# Mutating an antibody Fv against an HTH iclR-type domain-containing protein

The target is a bacterial HTH iclR-type domain-containing protein: MKTTYRRIEAVSKAIQILEFLATQKELATGPEIGRAVDIALGTVMCHLVTLEEAGFVQQVGGAYRLGMKLAIFWARVKSNLEGEIARKRQDLESISITRSN

The starting Fv, with heavy (H:) and light (L:) chains each numbered sequentially: VH: EVQLVESGGGVVQPGGSLRLSCAASGFTFSDYNIHWVRQAPGKGLEWVSVIPGGLTIRYYADSVKGRFSISRDDSKNSLYLQMNSLRTEDTALYYCAKALVPSFGGDGGASDVMGVWGQGTTVTVSS VL: QSVLTQPPSASGTPGQRVTISCSGSSSDTFRDGANWYQQLPGTAPKLLIYSNNKRPSGVPDRFSGSKSGTSASLAISGLQSEDEADYYCAALDRRRRTVFGGGTKLTVL

Here is the predicted structure of the unmutated complex.
Amino acid sequence: MKTTYRRIEAVSKAIQILEFLATQKELATGPEIGRAVDIALGTVMCHLVTLEEAGFVQQVGGAYRLGMKLAIFWARVKSNLEGEIARKRQDLESISITRSN
Amino acid sequence: EVQLVESGGGVVQPGGSLRLSCAASGFTFSDYNIHWVRQAPGKGLEWVSVIPGGLTIRYYADSVKGRFSISRDDSKNSLYLQMNSLRTEDTALYYCAKALVPSFGGDGGASDVMGVWGQGTTVTVSS
Amino acid sequence: QSVLTQPPSASGTPGQRVTISCSGSSSDTFRDGANWYQQLPGTAPKLLIYSNNKRPSGVPDRFSGSKSGTSASLAISGLQSEDEADYYCAALDRRRRTVFGGGTKLTVL
């Protein structure tokens, strides 16, 4: 162990499930996902139930794709950055010499 | 331009370990999938492993799973292959290869197409 | 697991058209495209064709690729002596792993 804190394998596997789905052109079944991330079918289905309940994955006809939660997170981050840019621009204007007049 | 230079090959006994390196330059290393491919003397190409750009998931050929570990250090533009529990059938010239297009984008299939190859480093496993 | 089957050898004379086949095991084999690599004697492989029929910059247009059903095909028109090499097809499986064919040694007579 290199640090005081340990990596949580279940969290690592949840991340790998999301990363795998992000690279897929088509839906993936529970068995396919389990084989891709090296976890047993029963375990991967528990992960998928948890992820789906939180909106990170979406089940469609017995298979899975990424859910909207990550897009919502991205939209929130983007909106916050745009707000920061707007505030910085306003601050700069408040100390700038006006040229339009 | 784009360059990939493998190193770390050598002669080792069965059961031994080696760590291969691939030094990359001329492109944004962190954006691309980088592969290891090997070729036994007189044989064809065998894909070994890939590590996607920007992701933590790793993929391995069944023949090396559990024994080999791929990693990358984006701050050093370097790819690594830790090879443990080596067997005589692991004897090969080991190439690293850069994907043709970035890991992110509309053509996800092309992100695993190997556009640029290094010249390889030789691993010999013999008793 | 997918297996890509290529003829072990092929031959032709300068100026001829040669075709190298690559057979997959199912209709899903080439879903993410068929790719082809050329390996000249004593050198690293070089990408020749990707996404069934696309040529990277620097590859002559006498090299062409196609896909039909479970098979992919590399065609070389206007065969030249420098085309003598090993040719490998490749595909991406559903688990994001690359599979190579066994290779075809092309001899130019």
């Amino acid at each position: 162990m290199k640090t005081t804190y340990r990596r949580i394998e279940a969290v690592s596997k949840a991340i790998q499930i999301l990363e795998f789905l992000a690279t897929q052109k088509e839906l993936a079944t529970g068995p396919e996902i389990g084989r891709a991330v090296d976890i047993a079918l029963g375990t991967v289905m528990c992960h998928l139930v948890t992820l789906e309940e939180a909106g990170f994955v979406q089940q469609v006809g017995g298979a899975y794709r990424l859910g909207m939660k990550l897009a919502i997170f991205w939209a929130r981050v983007k909106s916050n950055l745009e707000g920061e840019i707007a505030r910085k621009r306003q601050d700069l204007e408040s100390i700038s010499i006006t040229r339009s007049n | 331009e784009v360059q990939l230079v493998e190193s770390g090959g050598g002669v080792v006994q069965p059961g031994g370990s080696l760590r291969l390196s691939c030094a990359a330059s001329g492109f944004t290393f962190s954006d691309y999938n980088i592969h290891w491919v090997r070729q036994a003397p007189g044989k064809g190409l065998e894909w070994v492993s890939v590590i996607p750009g920007g992701l933590t998931i790793r993929y391995y050929a069944d023949s090396v799973k559990g024994r080999f570990s791929i990693s990358r250090d984006d701050s050093k533009n370097s790819l690594y292959l830790q090879m443990n529990s080596l067997r005589t059938e692991d004897t090969a010239l080991y190439y690293c290869a850069k994907a043709l297009v970035p890991s992110f984008g509309g053509d996800g299939g092309a992100s695993d197409v190997m556009g640029v190859w290094g010249q390889g480093t030789t691993v010999t496993v013999s008793s | 697991q997918s297996v890509l089957t290529q003829p072990p050898s092929a031959s032709g004379t300068p100026g001829q058209r040669v075709t190298i086949s690559c057979s997959g095991s199912s209709s899903d084999t080439f879903r993410d495209g068929a790719n082809w690599y050329q390996q000249l004697p004593g050198t690293a492989p070089k990408l020749l064709i990707y996404s069934n029929n696309k040529r990277p910059s620097g590859v002559p247009d006498r090299f062409s690729g196609s896909k039909s059903g479970t098979s992919a095909s590399l065609a070389i028109s206007g065969l030249q002596s420098e085309d003598e090499a090993d040719y490998y097809c490749a595909a991406l499986d559903r688990r994001r792993r690359t599979v190579f064919g066994g290779g075809t040694k092309l001899t130019v007579l």

All structures and binding effects described here are computed predictions, not laboratory measurements.

## H:Leu55Glu + H:Thr56Val

Q: How does H:Leu55Glu + H:Thr56Val, in CDR-H2, compare with the starting baseline?

A: It ranks far lower. In the baseline, H:Leu55 rests against target Glu19 and H:Thr56 hydrogen-bonds to it through both backbone and side chain. The candidate cannot be placed reliably, perhaps because it brings a negative charge beside Glu19 while removing a hydroxyl partner.

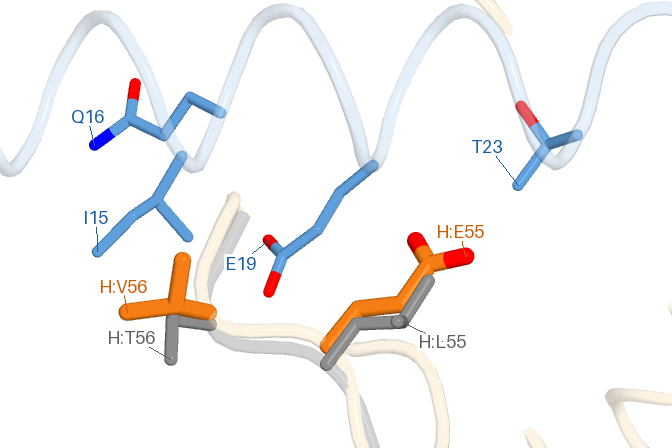
H:Leu55Glu + H:Thr56Val overlaid on the baseline pose, with old side chains gray, new ones orange, and target Ile15, Gln16, Glu19 and Thr23 blue. The close-ups each come from a single predicted structure, whose polar contacts are dashed; the discussion ignores those that don't recur across predictions.

## H:Thr56Gly + L:Arg95Gln

Q: What happens with H:Thr56Gly + L:Arg95Gln?

A: The calculation strongly disfavors the pair and finds no dependable binding mode. Glycine lacks the hydroxyl that bonds to target Glu19 and may loosen the loop. In CDR-L3, glutamine shortens a side chain that lies against target Arg35. Either mutation could be responsible.

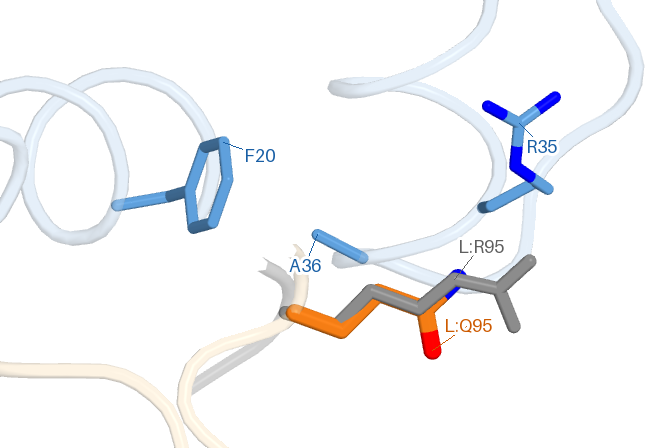
L:Arg95Gln overlaid on the baseline pose, near target Phe20, Arg35 and Ala36.

## H:Leu55Lys + L:Arg31His

Q: Where does H:Leu55Lys + L:Arg31His rank?

A: Far below the baseline, with its placement uncertain. Lysine might seem a natural partner for target Glu19, but leucine's nonpolar packing may matter more than charge. L:Arg31, in CDR-L1, only grazes target Lys25 and Glu26, though its replacement could also contribute.

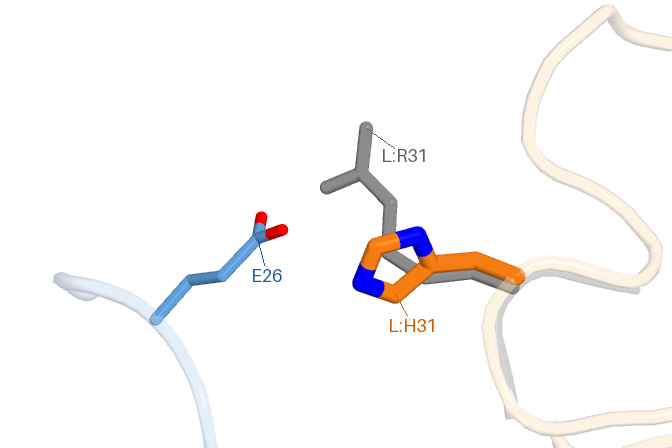
L:Arg31His overlaid on the baseline pose, near target Glu26.

## H:Thr56Lys + L:Arg94Leu

Q: How does the calculation treat H:Thr56Lys + L:Arg94Leu?

A: It heavily disfavors this candidate and yields no trustworthy complex. Leucine cannot keep the salt bridge from L:Arg94 to target Glu26, and a long, flexible lysine probably cannot reproduce threonine's close hydrogen bond to target Glu19.

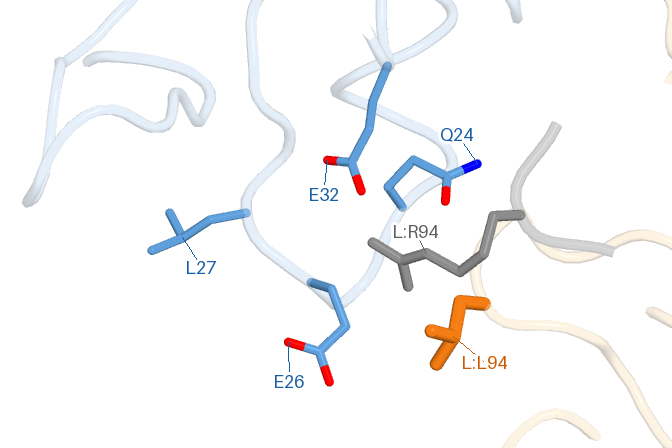
L:Arg94Leu with target Gln24, Glu26, Leu27 and Glu32.

## H:Ser103Ala + H:Gly105Ser + H:Gly109Glu + L:Arg95Tyr

Q: What comes of H:Ser103Ala + H:Gly105Ser + H:Gly109Glu + L:Arg95Tyr, spanning CDR-H3 and CDR-L3?

A: The candidate ranks higher and becomes the baseline. Where H:Gly109 only brushes target Lys25, glutamate forms a salt bridge. L:Tyr95 keeps the contact with target Arg35, adds one with target Glu32, and removes a positive charge from beside that arginine.

Both changes plausibly help, although neither is tested alone. H:103 and H:105 make no persistent target contact before or after. The gain comes despite a lost salt bridge between framework H:Lys65 and target Asp38.

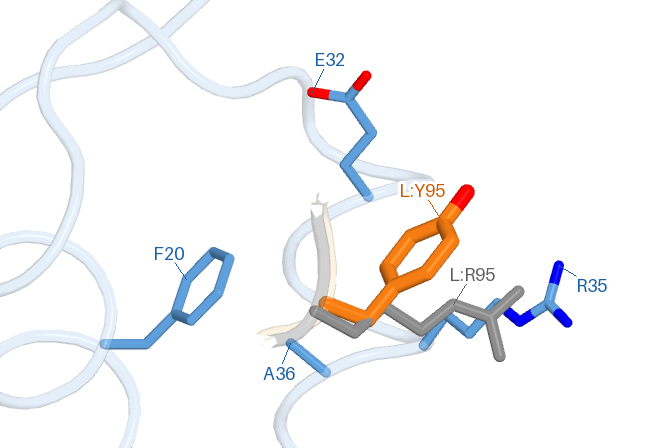
L:Arg95Tyr with target Phe20, Glu32, Arg35 and Ala36.

## H:Ile57Asn + L:Asp32Trp

Q: How does H:Ile57Asn + L:Asp32Trp fare on this new baseline?

A: It ranks much worse and has no settled pose. H:Ile57 packs against target Gln16 while its backbone bonds to target Glu19, and polar asparagine may fill that space poorly. Bulky, neutral tryptophan also gives up the salt bridge from L:Asp32 to target Lys25.

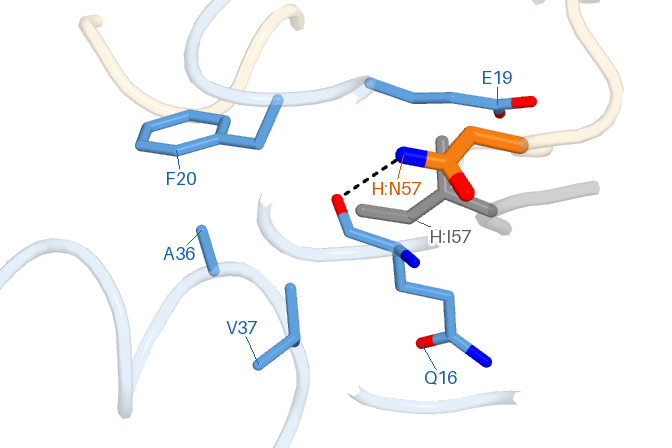
H:Ile57Asn with target Gln16, Glu19, Phe20, Ala36 and Val37.

## H:Leu55Ile + H:Glu109Pro + L:Arg31Lys + L:Tyr95Gln

Q: What is the effect of H:Leu55Ile + H:Glu109Pro + L:Arg31Lys + L:Tyr95Gln?

A: The set is strongly disfavored, leaving no reliable structure to inspect. Proline cannot form the salt bridge to target Lys25, and glutamine lacks the ring that tyrosine offers target Glu32 and Arg35. Even the conservative swaps may matter: isoleucine changes the shape beside target Glu19, and lysine may miss the salt bridge that L:Arg31 makes with target Glu26 in this baseline.

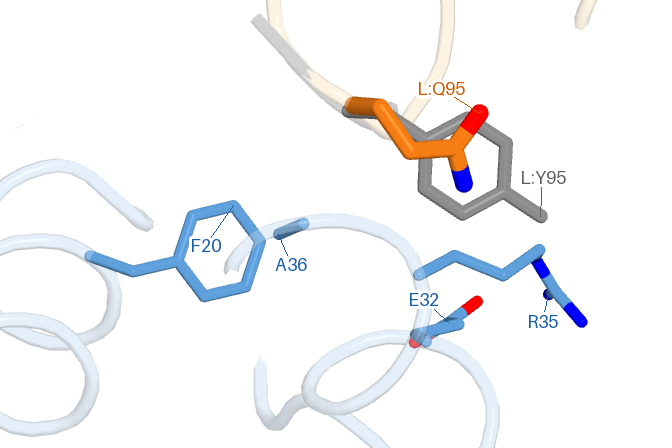
L:Tyr95Gln with target Phe20, Glu32, Arg35 and Ala36.

## H:Ile57Leu + L:Arg31Lys + L:Arg94Asn + L:Tyr95Leu

Q: Does H:Ile57Leu + L:Arg31Lys + L:Arg94Asn + L:Tyr95Leu rank higher or lower?

A: Far lower. Both leucines keep the earlier contacts and extend them, H:Leu57 to target Phe20 and Val37, and L:Leu95 to target Ala36. However, L:Lys31 loses the salt bridge to target Glu26 and merely skims target Lys25. The baseline's L:Arg94 now pairs with target Glu32, and asparagine reduces that salt bridge to a hydrogen bond. Extra packing apparently does not make up for the lost charge pairs.

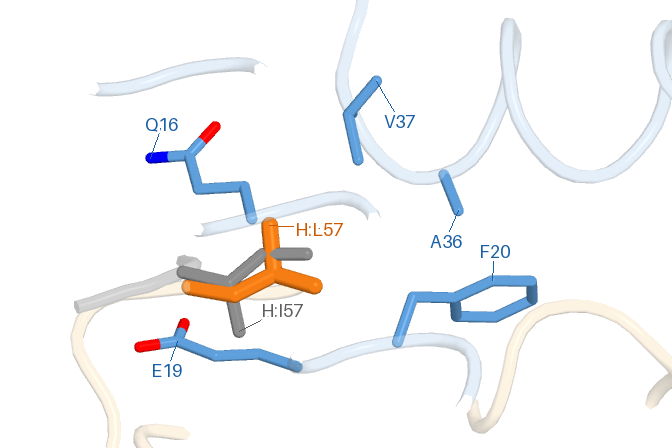
H:Ile57Leu with target Gln16, Glu19, Phe20, Ala36 and Val37.

## H:Ile57Val + L:Arg94Asn

Q: What about H:Ile57Val + L:Arg94Asn?

A: This pair ranks much worse, and its position on the target is unresolved. Valine trims the side chain that meets target Gln16, while asparagine removes the charge facing target Glu32. L:Arg94Asn is shared with the previous candidate, which casts suspicion on it without isolating it.

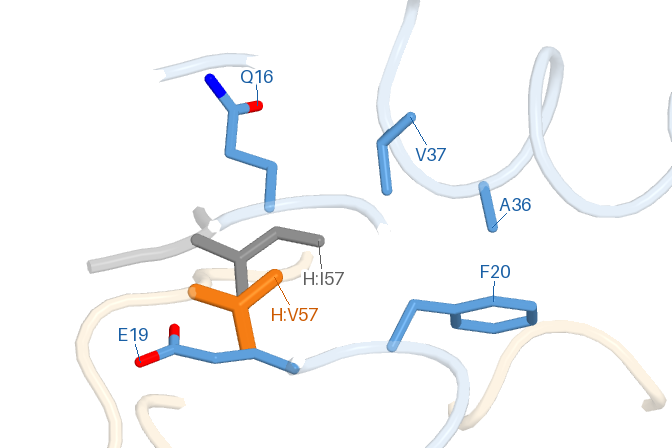
H:Ile57Val with target Gln16, Glu19, Phe20, Ala36 and Val37.

## H:Thr56Arg + H:Ile57Val + L:Arg31Lys + L:Arg96Ser

Q: How does H:Thr56Arg + H:Ile57Val + L:Arg31Lys + L:Arg96Ser compare?

A: The calculation disfavors it by a wide margin and gives no convincing pose. L:Arg96 lies against target Phe20 and Thr23 and hydrogen-bonds to the latter's backbone, which serine is probably too short to do. The other mutations alter the partners of target Glu19, Gln16 and Glu26, so the cause may be shared.

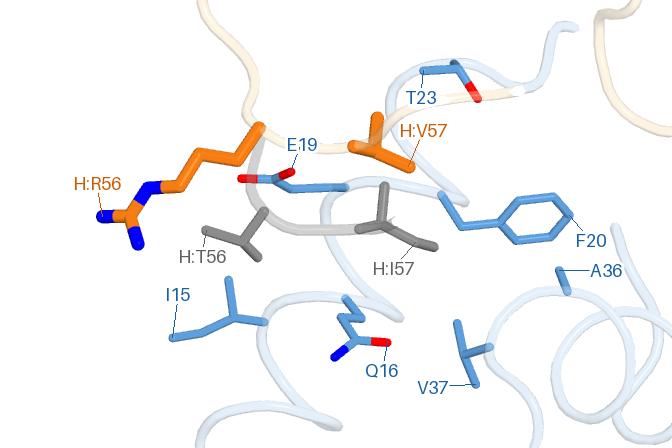
H:Thr56Arg + H:Ile57Val with target residues including Gln16, Glu19, Phe20 and Thr23.

## H:Leu55Phe + H:Tyr59Asp + L:Tyr95Glu + L:Arg97Gln

Q: What follows from H:Leu55Phe + H:Tyr59Asp + L:Tyr95Glu + L:Arg97Gln?

A: The candidate ranks far lower, with no clear docking arrangement. Removing the L:Arg97 charge near target Arg35 looks helpful in principle. But acids replace the rings of H:Tyr59, against target Phe20, and L:Tyr95, against target Glu32 and Arg35. That likely costs packing and may repel Glu32, while phenylalanine could crowd target Glu19.

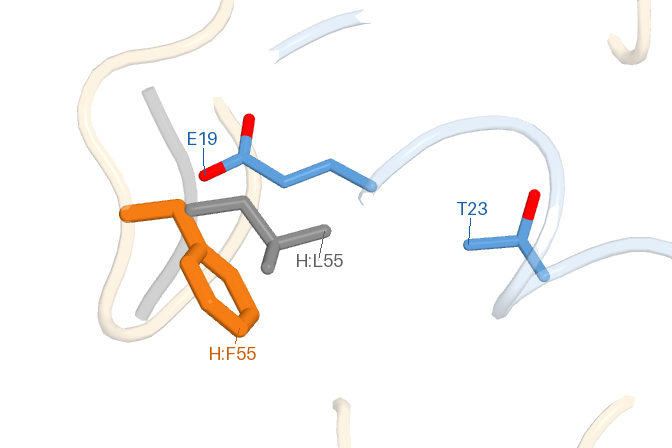
H:Leu55Phe overlaid on the baseline pose, near target Glu19 and Thr23.

## H:Val113Ala + L:Tyr95Val

Q: Where does H:Val113Ala + L:Tyr95Val land?

A: It ranks better, and both mutations join the baseline. L:Val95 gives up tyrosine's contact with target Arg35, keeps Glu32, and reaches the target's nonpolar Phe20 and Ala36. Its neighbors gain packing too, L:Arg94 against target Glu32 and L:Arg96 against target Gln24, suggesting that a compact side chain lets the loop settle closer. H:113, in CDR-H3, has no lasting target contact in either form, though an indirect effect is possible.

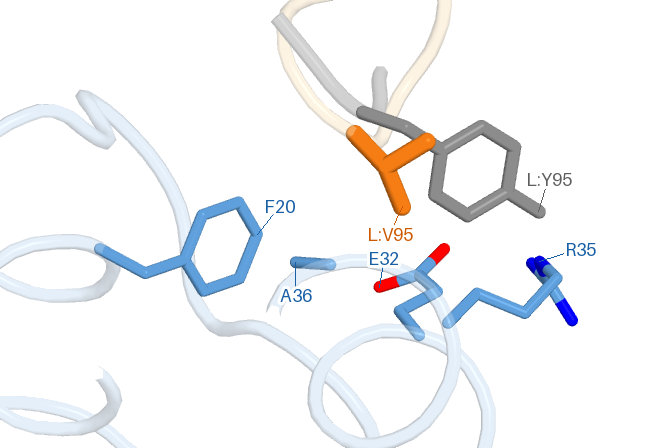
L:Tyr95Val with target Phe20, Glu32, Arg35 and Ala36.

## H:Leu55Asp + H:Arg58Met + L:Arg31Tyr + L:Arg94Tyr

Q: How does the updated baseline respond to H:Leu55Asp + H:Arg58Met + L:Arg31Tyr + L:Arg94Tyr?

A: The result ranks much lower and cannot be positioned with confidence. Aspartate puts an acid beside target Glu19, and tyrosine cannot keep the salt bridge from L:Arg94 to target Glu32. These seem the likelier causes, since H:Arg58 only brushes target Ala36, and L:Arg31 now has just faint contact with target Lys25 and Glu26.

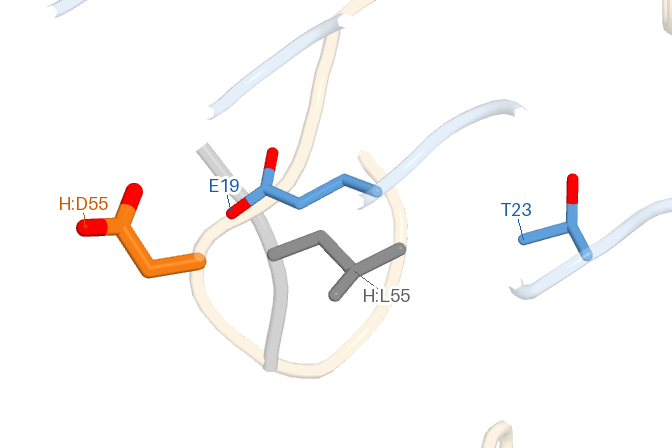
H:Leu55Asp overlaid on the baseline pose, near target Glu19 and Thr23.

## H:Ile57Val + L:Asp32Tyr + L:Lys54Asn + L:Val95Arg

Q: Is H:Ile57Val + L:Asp32Tyr + L:Lys54Asn + L:Val95Arg favored or disfavored?

A: It is strongly disfavored, and no credible pose emerges. Tyrosine removes an acidic partner of target Lys25, and arginine puts a long, charged side chain where L:Val95 meets target Phe20 and Ala36. Shortening H:Ile57 may also reduce packing against target Gln16. L:Lys54, in CDR-L2, has no consistent contact to lose.

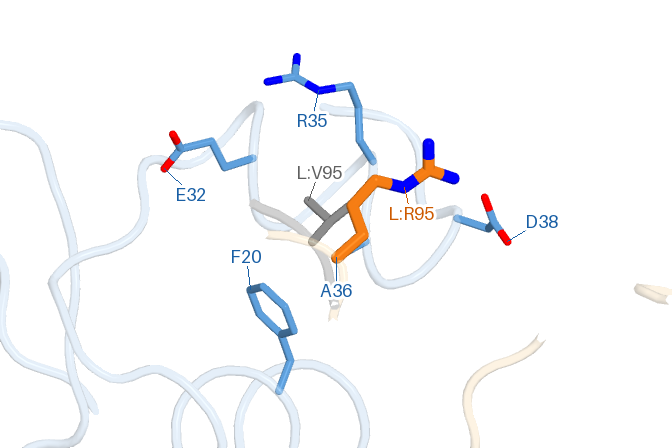
L:Val95Arg with target Phe20, Glu32, Arg35, Ala36 and Asp38.

## H:Leu55Asn + H:Thr56Tyr + H:Arg58Val + H:Tyr59Ile

Q: What does H:Leu55Asn + H:Thr56Tyr + H:Arg58Val + H:Tyr59Ile, all in CDR-H2, do?

A: It ranks far worse, with its binding geometry undetermined. The mutations replace two side chains that engage target Glu19, the ring that meets target Phe20 and Ala36, and the peripheral H:Arg58. So much reshaping probably spoils the loop's fit.

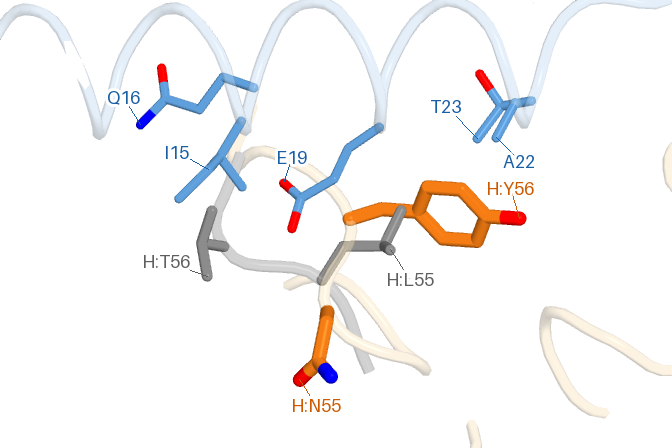
H:Leu55Asn + H:Thr56Tyr overlaid on the baseline pose, near target Ile15, Gln16, Glu19, Ala22 and Thr23.

## H:Thr56Ile + L:Val95Gln

Q: How does H:Thr56Ile + L:Val95Gln fare?

A: It ranks lower, so the baseline stands. H:Ile56 keeps the backbone hydrogen bond to target Glu19 and finds target Ser12, Ile15 and Gln16, but loses threonine's side-chain bond and packing with Glu19. L:Gln95 retains only target Ala36, and the packing recently gained by L:Arg94 and L:Arg96 disappears. The new nonpolar contacts seem insufficient to offset these losses.

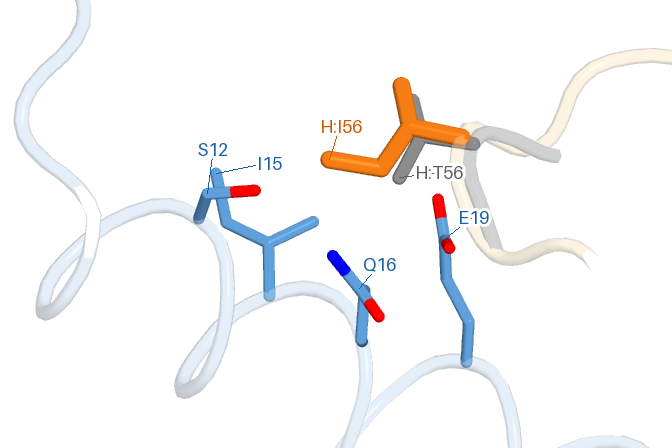
H:Thr56Ile with target Ser12, Ile15, Gln16 and Glu19.

## The resulting design and what the target wants

The best design carries H:Ser103Ala + H:Gly105Ser + H:Gly109Glu + H:Val113Ala + L:Arg95Val. It ranks far higher than the start, and its interface is predicted with moderate confidence.

Its sequence is: VH: EVQLVESGGGVVQPGGSLRLSCAASGFTFSDYNIHWVRQAPGKGLEWVSVIPGGLTIRYYADSVKGRFSISRDDSKNSLYLQMNSLRTEDTALYYCAKALVPAFSGDGEASDAMGVWGQGTTVTVSS VL: QSVLTQPPSASGTPGQRVTISCSGSSSDTFRDGANWYQQLPGTAPKLLIYSNNKRPSGVPDRFSGSKSGTSASLAISGLQSEDEADYYCAALDRVRRTVFGGGTKLTVL

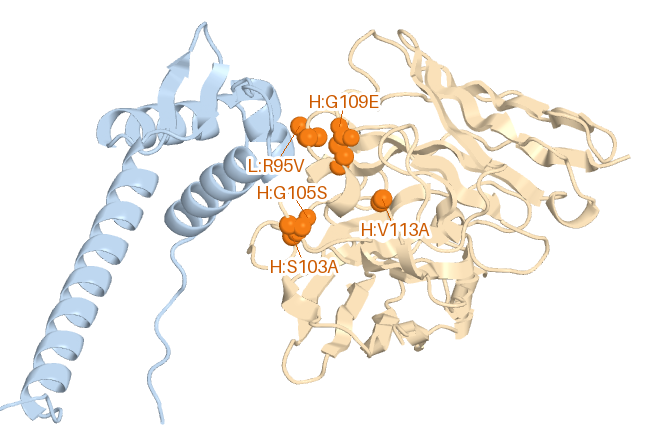
The whole final complex, with the target pale blue, the binder pale orange, and side chains that differ from the start as orange spheres.

Because every candidate combines mutations, preferences at single positions are inferences. In CDR-H2, the predictions favor keeping nonpolar H:Leu55 and hydroxyl-bearing H:Thr56 against target Glu19, H:Ile57 against target Gln16 with its backbone bonded to Glu19, and aromatic H:Tyr59 against target Phe20 and Ala36.

They also favor acids at H:109 and L:32 to pair with target Lys25, arginine at L:94 to pair with target Glu32, and arginine at L:96 to reach target Phe20, Thr23 and Gln24. Between these arginines, the favored residue at L:95 is a compact, nonpolar valine.

The changes to avoid, by these predictions, are placing charges at H:55 or H:56, removing the H:Thr56 hydroxyl, putting glutamine or a charged residue at L:95, and trading the salt bridges to target Lys25 or Glu32 for extra bulk or packing.